Designing an antibody against the heme-degrading monooxygenase HmoA

The target, HmoA from Actinomycetes: MIRHIVLFKLAADDDAQRRDDAHEIAARLTALETQIPGIQSIRVDRDLGLVDGHWDVALVSEHDDNAALEAYQVHPAHKEAAAFIATVISDRAVVDYSI

The starting antibody Fv: VH: EVQLVQSGAEVKKPGSSVKVSCKASGGIIHHLVISWVRQAPGQGLEWMGVIIIFLGTTNYAQKFQGRVTITADESTSTAYMELSSLRSEDTAVYYCARVLLGDLSARSWGQGTLVTVSS VL: NFMLTQPHSVSESPGKTVTISCTRSSGSITSNYVQWYQQRPGSAPTTVIYENKYRPSGVPDRFSGSIDSSSNSASLTISGLKTEDEADYYCQSYDSSSSTAVFGGGTKLTVL

A model of the two together, with the target as the first chain:
């Protein structure tokens, strides 16, 4: 089992825009659970917003193995979500590990 | 900011169809989610359906299932709502709205299109 | 599927405070975000509250939103009422079981 963790940093400065962008990242990524076979779990959650310098949004997903994770990442639905996310973030960070 | 401009008012006979347009600017229409909402004279807002343009999928309120068709033309940045088999109770102002996928919450509204159905 | 129930009308004097309720008929009000829209006569709606309590840019801080899980309701509160606040107000939530938007019936606010 592979756990996939992604952190996103939002690009916008306006608080209302930042909340909309976080909302849309979460909605589009969680929708993948029904569109992409083989996702064991997926959660997308927002930072509490209490500490300056924190990243803004976290994805945690689980996949059977490395091949399942690769199939998830190249799936057309994932590519559509990633294309949107690229328009609203300034940075991302990724960690994959075995569980 | 996404701006939505709708087509002009229409007068229709019962049994006919109407197709209302909603032109989007200030964003990439492929990434938009567009709801259609109507309001009969003196009445509240009634959600009709949504198109998720980047998925090419639609979802309609059960009341309108079979009579409403929501489409988009990305080349013209325009969404459409077509309502068939018109009745007098379909007389209303029809709004398009740019909504967020997660809760269909509206962030921008078109100016509205009055459709009058009368014999 | 659920309904959102609002009072048909409320009225209050300029400078006072009004609260408009939005009660969910089944399932929890906390399951999905609540938005509030303002519609002035002859105009399209505009958003005054999103995600239960947040204001879009340009909406005065005298507009506030809240959730009460014990009464299964959301509320829009407008303090320091102005004549320009005279409008219809709609709450809206999301039905995740059907992927549909649900609107309340609307409340006419009169500022006397």
């Amino acid at each position: 089992m592979i756990r996939h963790i992604v952190l996103f940093k939002l690009a916008a400065d306006d608080d209302a825009q930042r909340r909309d962008d976080a909302h849309e990242i979460a909605a589009r990524l969680t929708a993948l659970e029904t569109q992409i076979p083989g996702i064991q779990s997926i959660r997308v959650d927002r930072d509490l917003g209490l500490v300056d310098g924190h990243w803004d949004v976290a994805l945690v997903s689980e996949h059977d193995d490395n091949a399942a994770l690769e199939a998830y990442q190249v799936h057309p639905a994932h590519k559509e979500a990633a294309a949107f996310i690229a328009t609203v973030i300034s940075d991302r960070a990724v960690v994959d590990y075995s569980i | 900011e996404v701006q939505l401009v709708q087509s002009g008012a229409e007068v229709k006979k019962p049994g006919s169809s109407v197709k209302v347009s909603c032109k989007a600017s200030g964003g990439i229409i492929h990434h938009l989610v567009i709801s259609w909402v109507r309001q009969a004279p003196g009445q509240g807002l009634e959600w009709m359906g949504v198109i998720i343009i980047f998925l090419g999928t639609t979802n309609y309120a059960q009341k309108f299932q079979g009579r409403v068709t929501i489409t988009a033309d990305e080349s013209t940045s325009t969404a459409y709502m077509e309502l068939s088999s018109l009745r007098s109770e379909d007389t209303a102002v029809y709004y398009c709205a740019r909504v967020l996928l997660g809760d269909l919450s509206a962030r921008s509204w078109g100016q509205g299109t009055l459709v009058t159905v009368s014999s | 599927n659920f309904m959102l129930t609002q009072p048909h009308s409320v009225s209050e004097s300029p400078g006072k405070t009004v609260t408009i309720s939005c009660t969910r008929s089944s399932g929890s009000i906390t399951s999905n975000y609540v938005q509030w829209y303002q519609q002035r006569p002859g105009s399209a709606p505009t958003t005054v509250i999103y995600e239960n309590k947040y204001r879009p840019s340009g909406v005065p801080d005298r507009f506030s939103g809240s959730i009460d899980s014990s009464s299964n309701s959301a509320s829009l509160t407008i303090s320091g009422l102005k004549t320009e606040d005279e409008a219809d107000y709609y709450c809206q939530s999301y039905d995740s079981s059907s992927s549909t938007a649900v609107f309340g019936g609307g409340t006419k606010l009169t500022v006397l």

The site is mostly helical. Target residues Arg19 to Arg28 form its highly charged center, with Glu80 and Phe84 on another helix and Arg46 on a strand. Antibody residues are marked HC (heavy chain) or LC (light chain) and numbered sequentially along each chain; unmarked residues are the target's. Every structure and binding outcome here is computed, not measured.

1. Problem: Does HC His31→Met affect binding? Solution: It seems to: predicted binding weakens sharply. In CDR-H1, HC His31 rests against Ala83 and Phe84 and makes a backbone hydrogen bond with Arg28. Methionine yields no reliable model of the complex, suggesting that a flexible chain cannot replace the ring.

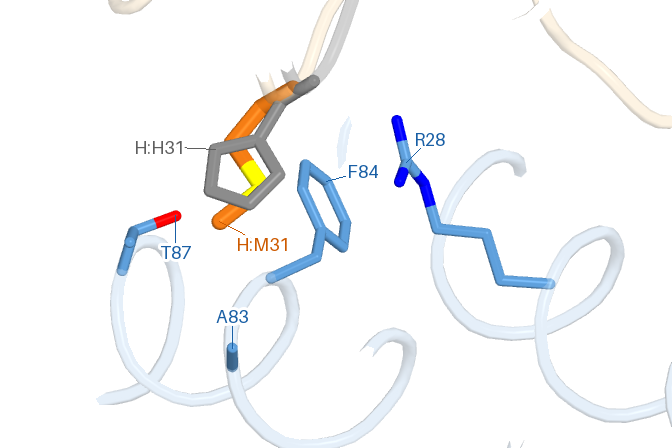
HC His31→Met beside Arg28, Ala83 and Phe84, with the old side chain gray, the new one orange and target residues blue. Each close-up shows one of several predicted models, with close polar atoms joined by dashes; some don't hold up in repeat predictions, and the text doesn't count them.

2. Problem: What does LC Tyr54→Lys do to binding? Solution: It greatly weakens predicted binding. This CDR-L2 tyrosine lies against Arg19 and hydrogen-bonds to it. Lysine puts a positive charge near that arginine, which may explain why the antibody's placement becomes uncertain.

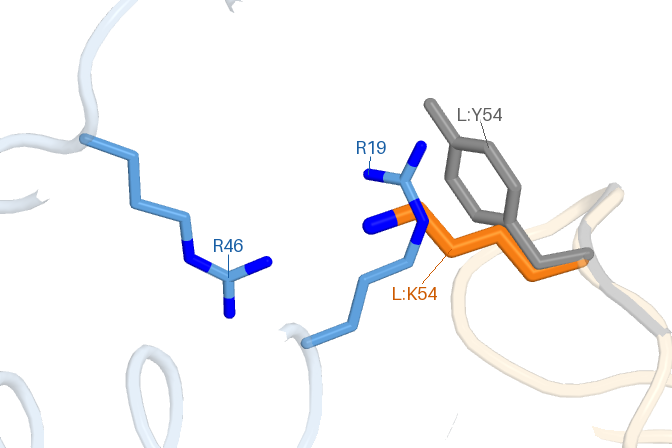
LC Tyr54→Lys, overlaid on the earlier pose, near Arg19 and Arg46.

3. Problem: Would one expect HC Leu101→Phe to bind less well than the best design so far? Solution: No, much better binding is expected, and the substitution is kept. This CDR-H3 position retains its backbone hydrogen bond with Glu24 and its contact with Ala27 and Arg28, and now reaches Ala31. The ring probably covers more of the surface these small alanines leave open. Elsewhere, HC Phe54 meets Glu80 and HC Leu55 leaves Gln35.

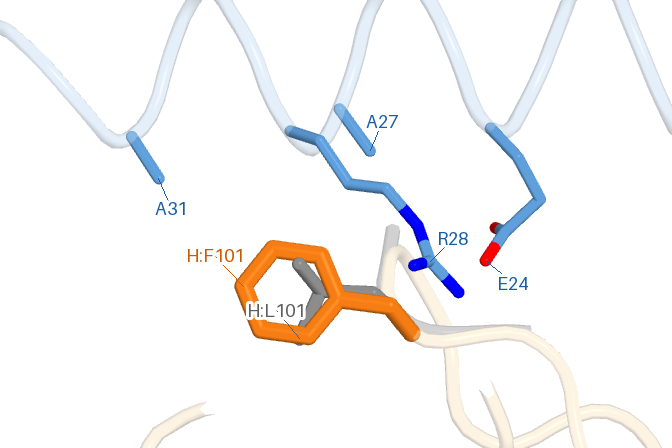
HC Leu101→Phe with Glu24, Ala27, Arg28 and Ala31.

4. Problem: HC His30→Phe binds about as well as the best design so far: true or false? Solution: False; it is predicted to bind far worse. HC His30 touches Glu80 and hydrogen-bonds to it. Phenylalanine's side chain cannot form that bond, a likely reason no convincing complex emerges.

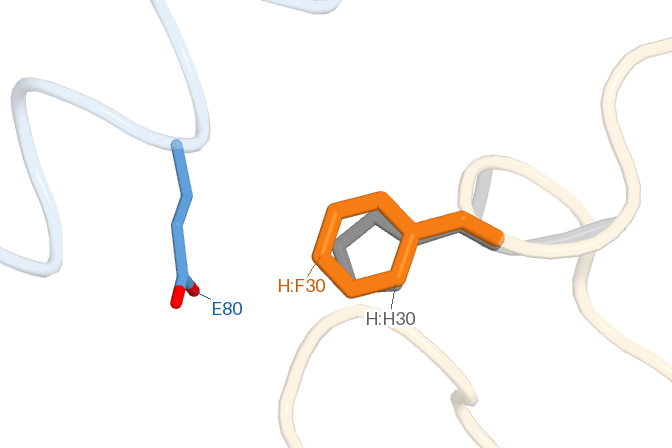
HC His30→Phe beside Glu80.

5. Problem: Does HC Phe54→Gln weaken or strengthen binding? Solution: It weakens modelled binding severely. The CDR-H2 ring sits against Arg28 and Glu80. Glutamine leaves the binding mode unresolved, so a broad face may matter more here than polarity.

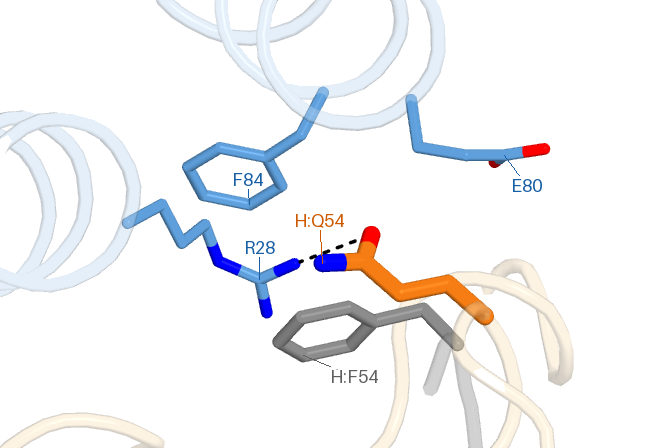
HC Phe54→Gln with Arg28, Glu80 and Phe84.

6. Problem: With LC Tyr33→Arg, does the antibody become less sticky toward HmoA? Solution: Yes, far less, by prediction. The CDR-L1 tyrosine leans on His23, whereas the variant has no dependable placement. Losing the ring and adding positive charge near Arg46 could both contribute.

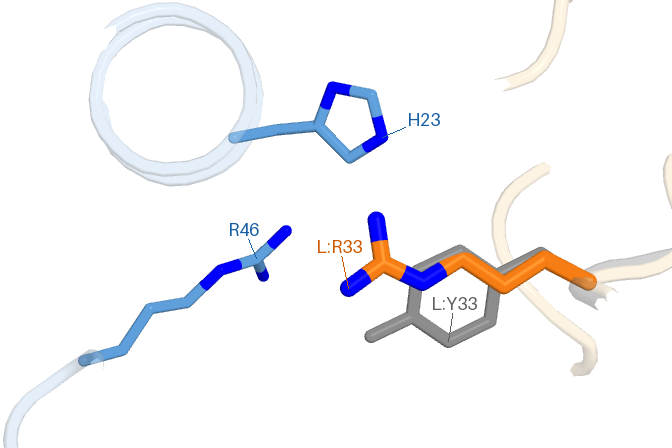
LC Tyr33→Arg, overlaid on the earlier pose, near His23 and Arg46.

7. Problem: Do HC Phe54→Tyr and HC Gly102→Ser together affect binding? Solution: They seem to: predicted binding falls steeply. Tyrosine still touches Arg28 and Glu80, and serine keeps the backbone hydrogen bond with Glu24 while adding another. LC Glu51 gains a salt bridge to Arg19, and HC Leu100 loses His23. These contacts do not explain so large a drop.

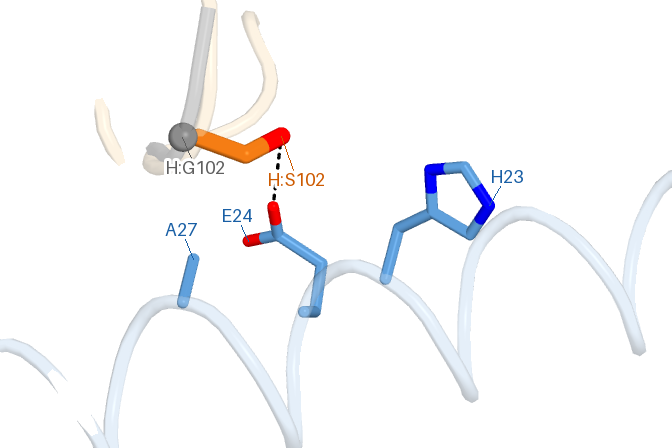
HC Gly102→Ser with His23, Glu24 and Ala27.

8. Problem: What do HC Leu100→Phe and LC Ser57→Pro do to binding? Solution: They greatly weaken it in the model, leaving no trustworthy complex. The leucine fits against Asp20, His23 and Glu24, and the serine hydrogen-bonds to Asp14. Added bulk or a lost bond could be responsible; this round cannot separate them.

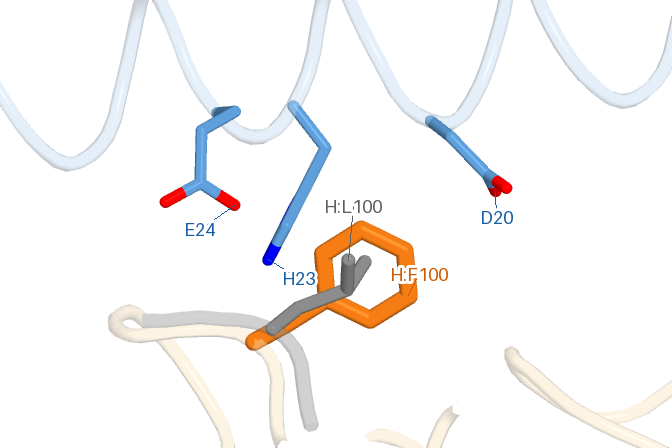
HC Leu100→Phe with Asp20, His23 and Glu24.

9. Problem: Would one expect LC Glu51→Asn to bind less well than the best design so far? Solution: Yes, much weaker binding is expected. This CDR-L2 glutamate forms a salt bridge with Arg46. Neutral asparagine leaves the docking uncertain, suggesting that the charge matters.

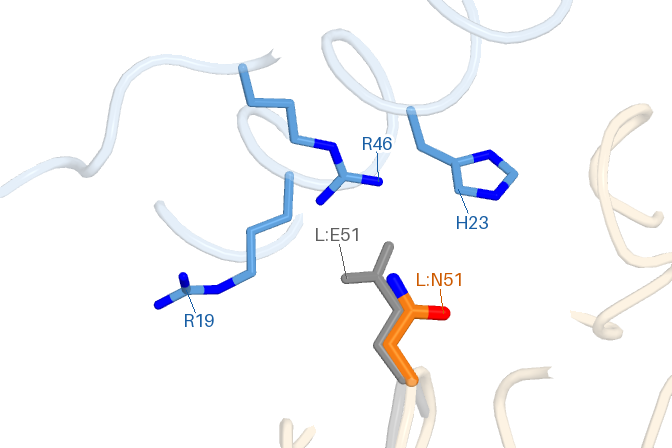
LC Glu51→Asn, overlaid on the earlier pose, near Arg19, His23 and Arg46.

10. Problem: HC Phe54→Ile with LC Tyr54→Leu leaves binding about equal: true or false? Solution: False; predicted binding is far worse, with no settled arrangement. The HC ring had covered Arg28 and Glu80, and the LC ring Arg19. Branched side chains may match arginine's flat face poorly, though neither substitution is tested alone.

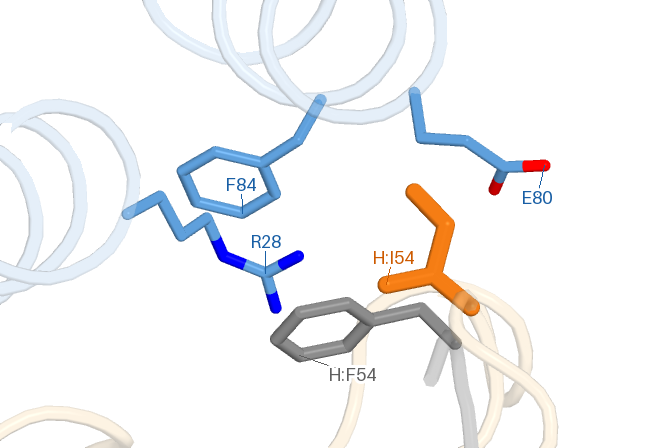
HC Phe54→Ile with Arg28, Glu80 and Phe84.

11. Problem: Do HC Val33→Thr and LC Pro56→Ala weaken or strengthen binding? Solution: They strengthen predicted binding, and both carry forward. HC Val33 only grazes Arg28, while threonine makes no lasting contact, and neither does LC position 56 in either form. LC Ser57 loses its hydrogen bond to Asp14. The contacts leave this gain unexplained.

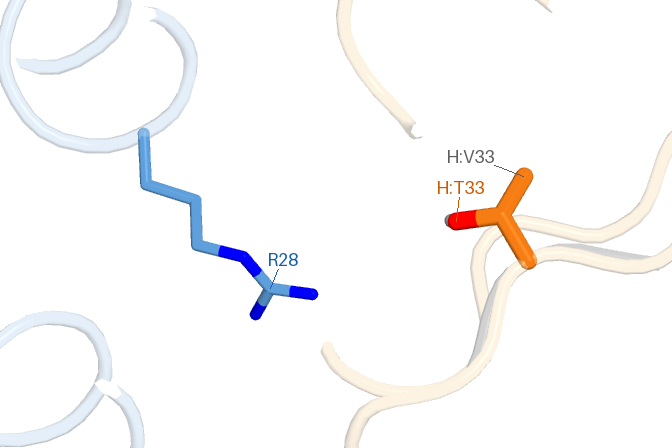
HC Val33→Thr near Arg28.

12. Problem: With HC Arg98→Tyr and LC Tyr33→Glu, does the antibody become less sticky? Solution: Yes, much less in the model, which cannot place it reliably. The pair removes the arginine's salt bridge with Glu24 and the ring against His23. Either loss could be costly.

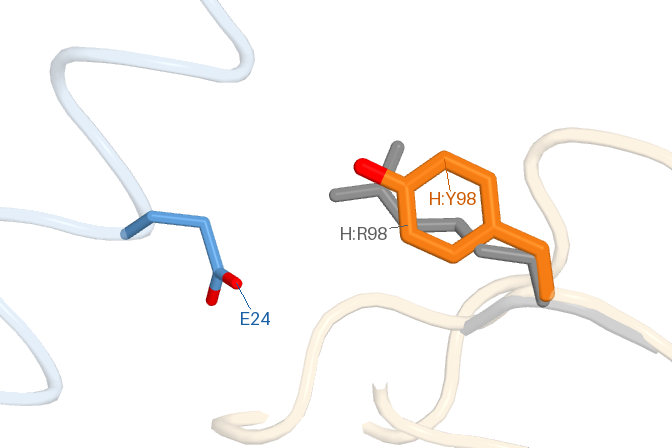
HC Arg98→Tyr, overlaid on the earlier pose, near Glu24.

13. Problem: Does HC Asp103→Thr affect binding? Solution: It seems to: computed binding weakens. Both residues touch His23, but HC Arg98 loses its salt bridge with Glu24. Aspartate may help organize CDR-H3, apparently outweighing the new hydrogen bonds from the HC Phe101 backbone to His23 and from LC Ser57 to Asp14.

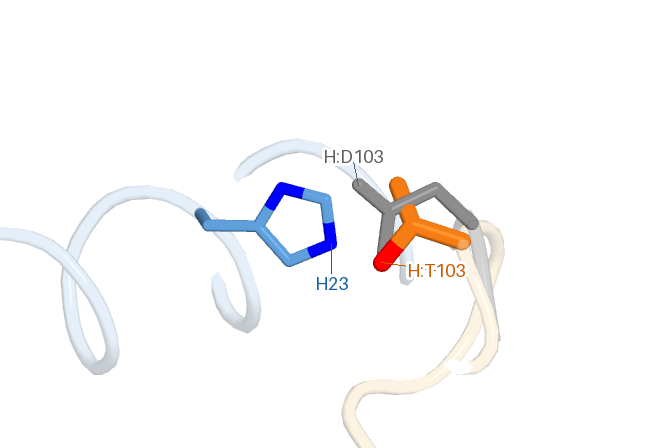
HC Asp103→Thr beside His23.

14. Problem: What do HC Ile53→Pro and LC Lys53→Ser do to binding? Solution: Nothing notable; predicted binding holds steady, and the pair is not kept. Neither position consistently touches HmoA before or after, which may explain the tolerance, although HC Phe54 slips off Glu80.

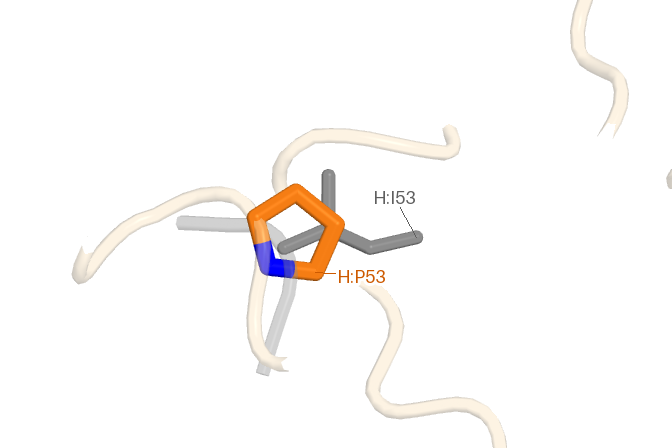
HC Ile53→Pro, with no target residue close enough to draw.

15. Problem: Would one expect HC Leu100→Phe alone to bind less well than the best design so far? Solution: Yes, far weaker binding is expected, with no credible complex. So this substitution is damaging even without its partner from round 8. Leucine's space against Asp20, His23 and Glu24 is probably too tight for a ring.

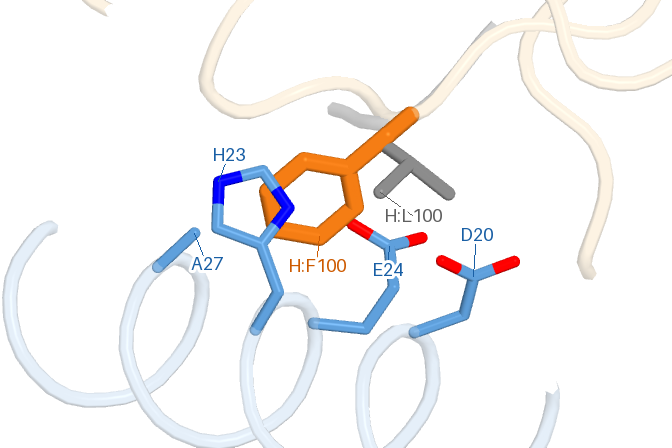
HC Leu100→Phe, overlaid on the earlier pose, near Asp20, His23, Glu24 and Ala27.

16. Problem: HC Ile29→Phe binds about as well as the best design so far: true or false? Solution: False; it is predicted to bind better and is kept. Neither side chain steadily contacts the target, but neighboring HC Ile28 now meets Thr87. The ring may act indirectly by adjusting CDR-H1.

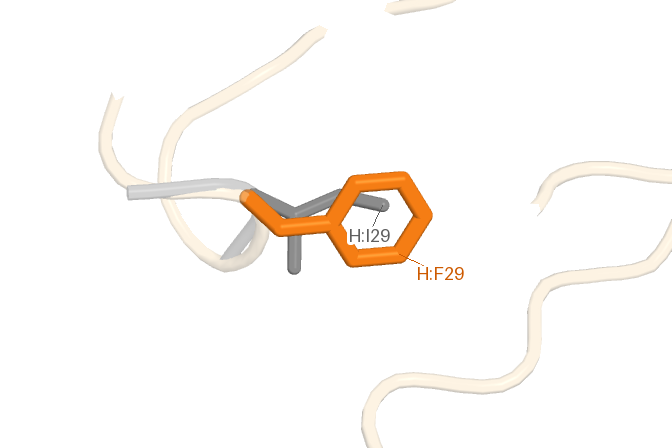
HC Ile29→Phe, with no target residue close enough to draw.

17. Problem: Do HC Phe29→Ile and HC Gly102→Leu weaken or strengthen binding? Solution: They sharply weaken predicted binding and leave the pose in doubt. The first undoes round 16. The second puts bulk where glycine just brushes His23, Glu24 and Ala27, possibly crowding the helix, though its share of the loss is not isolated.

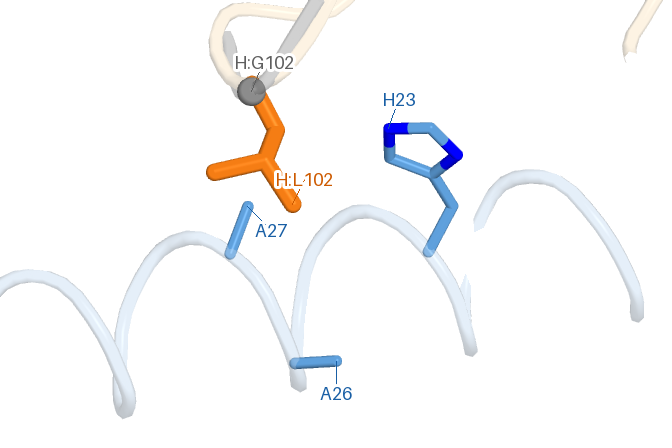
HC Gly102→Leu, overlaid on the earlier pose, near His23, Ala26 and Ala27.

18. Problem: With LC Glu51→Leu, does the antibody become less sticky? Solution: Yes, far less by prediction, with no clear binding mode. The glutamate sits near the like-charged Asp20, but it hydrogen-bonds to His23 and pairs with Arg46. As with asparagine, losing the carboxylate appears to cost more than any repulsion it relieves.

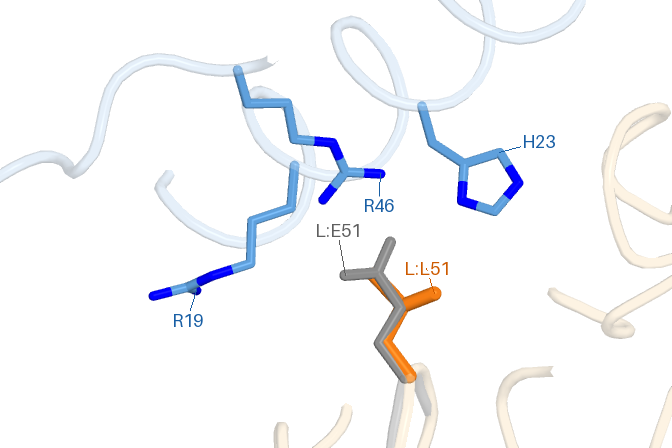
LC Glu51→Leu, overlaid on the earlier pose, near Arg19, His23 and Arg46.

The best design overall comes from round 16: VH: EVQLVQSGAEVKKPGSSVKVSCKASGGIFHHLTISWVRQAPGQGLEWMGVIIIFLGTTNYAQKFQGRVTITADESTSTAYMELSSLRSEDTAVYYCARVLFGDLSARSWGQGTLVTVSS VL: NFMLTQPHSVSESPGKTVTISCTRSSGSITSNYVQWYQQRPGSAPTTVIYENKYRASGVPDRFSGSIDSSSNSASLTISGLKTEDEADYYCQSYDSSSSTAVFGGGTKLTVL

It carries HC Ile29→Phe, HC Val33→Thr, HC Leu101→Phe and LC Pro56→Ala. Its interface is confidently modelled, and it is predicted to bind far better than the start.

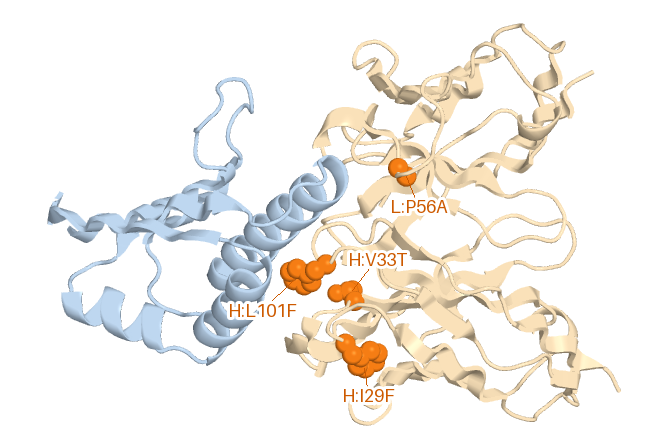
The final complex, with HmoA pale blue, the antibody pale orange and side chains that differ from the start as orange spheres.

What does HmoA want from a binder? Along the central helix, the predictions favor a closely fitted CDR-H3: leucine at HC 100, phenylalanine at HC 101 reaching Ala31, aspartate at HC 103 and probably glycine at HC 102. Around it they favor rings: HC His30 bonding to Glu80, HC His31 against Phe84, HC Phe54 against Arg28, LC Tyr33 against His23 and LC Tyr54 against Arg19. Phenylalanine at HC 29 seems to help indirectly.

The predictions also favor matched charges, most clearly LC Glu51 with Arg46. HC Arg98 pairs with Glu24 and HC Arg107 with Asp20, though neither is tested alone. They argue against replacing the contact rings with non-aromatic side chains, neutralizing LC Glu51, removing the hydrogen-bonding group at HC 30, bringing positive charge near Arg19 or Arg46, and adding bulk at HC 100 or, less certainly, HC 102.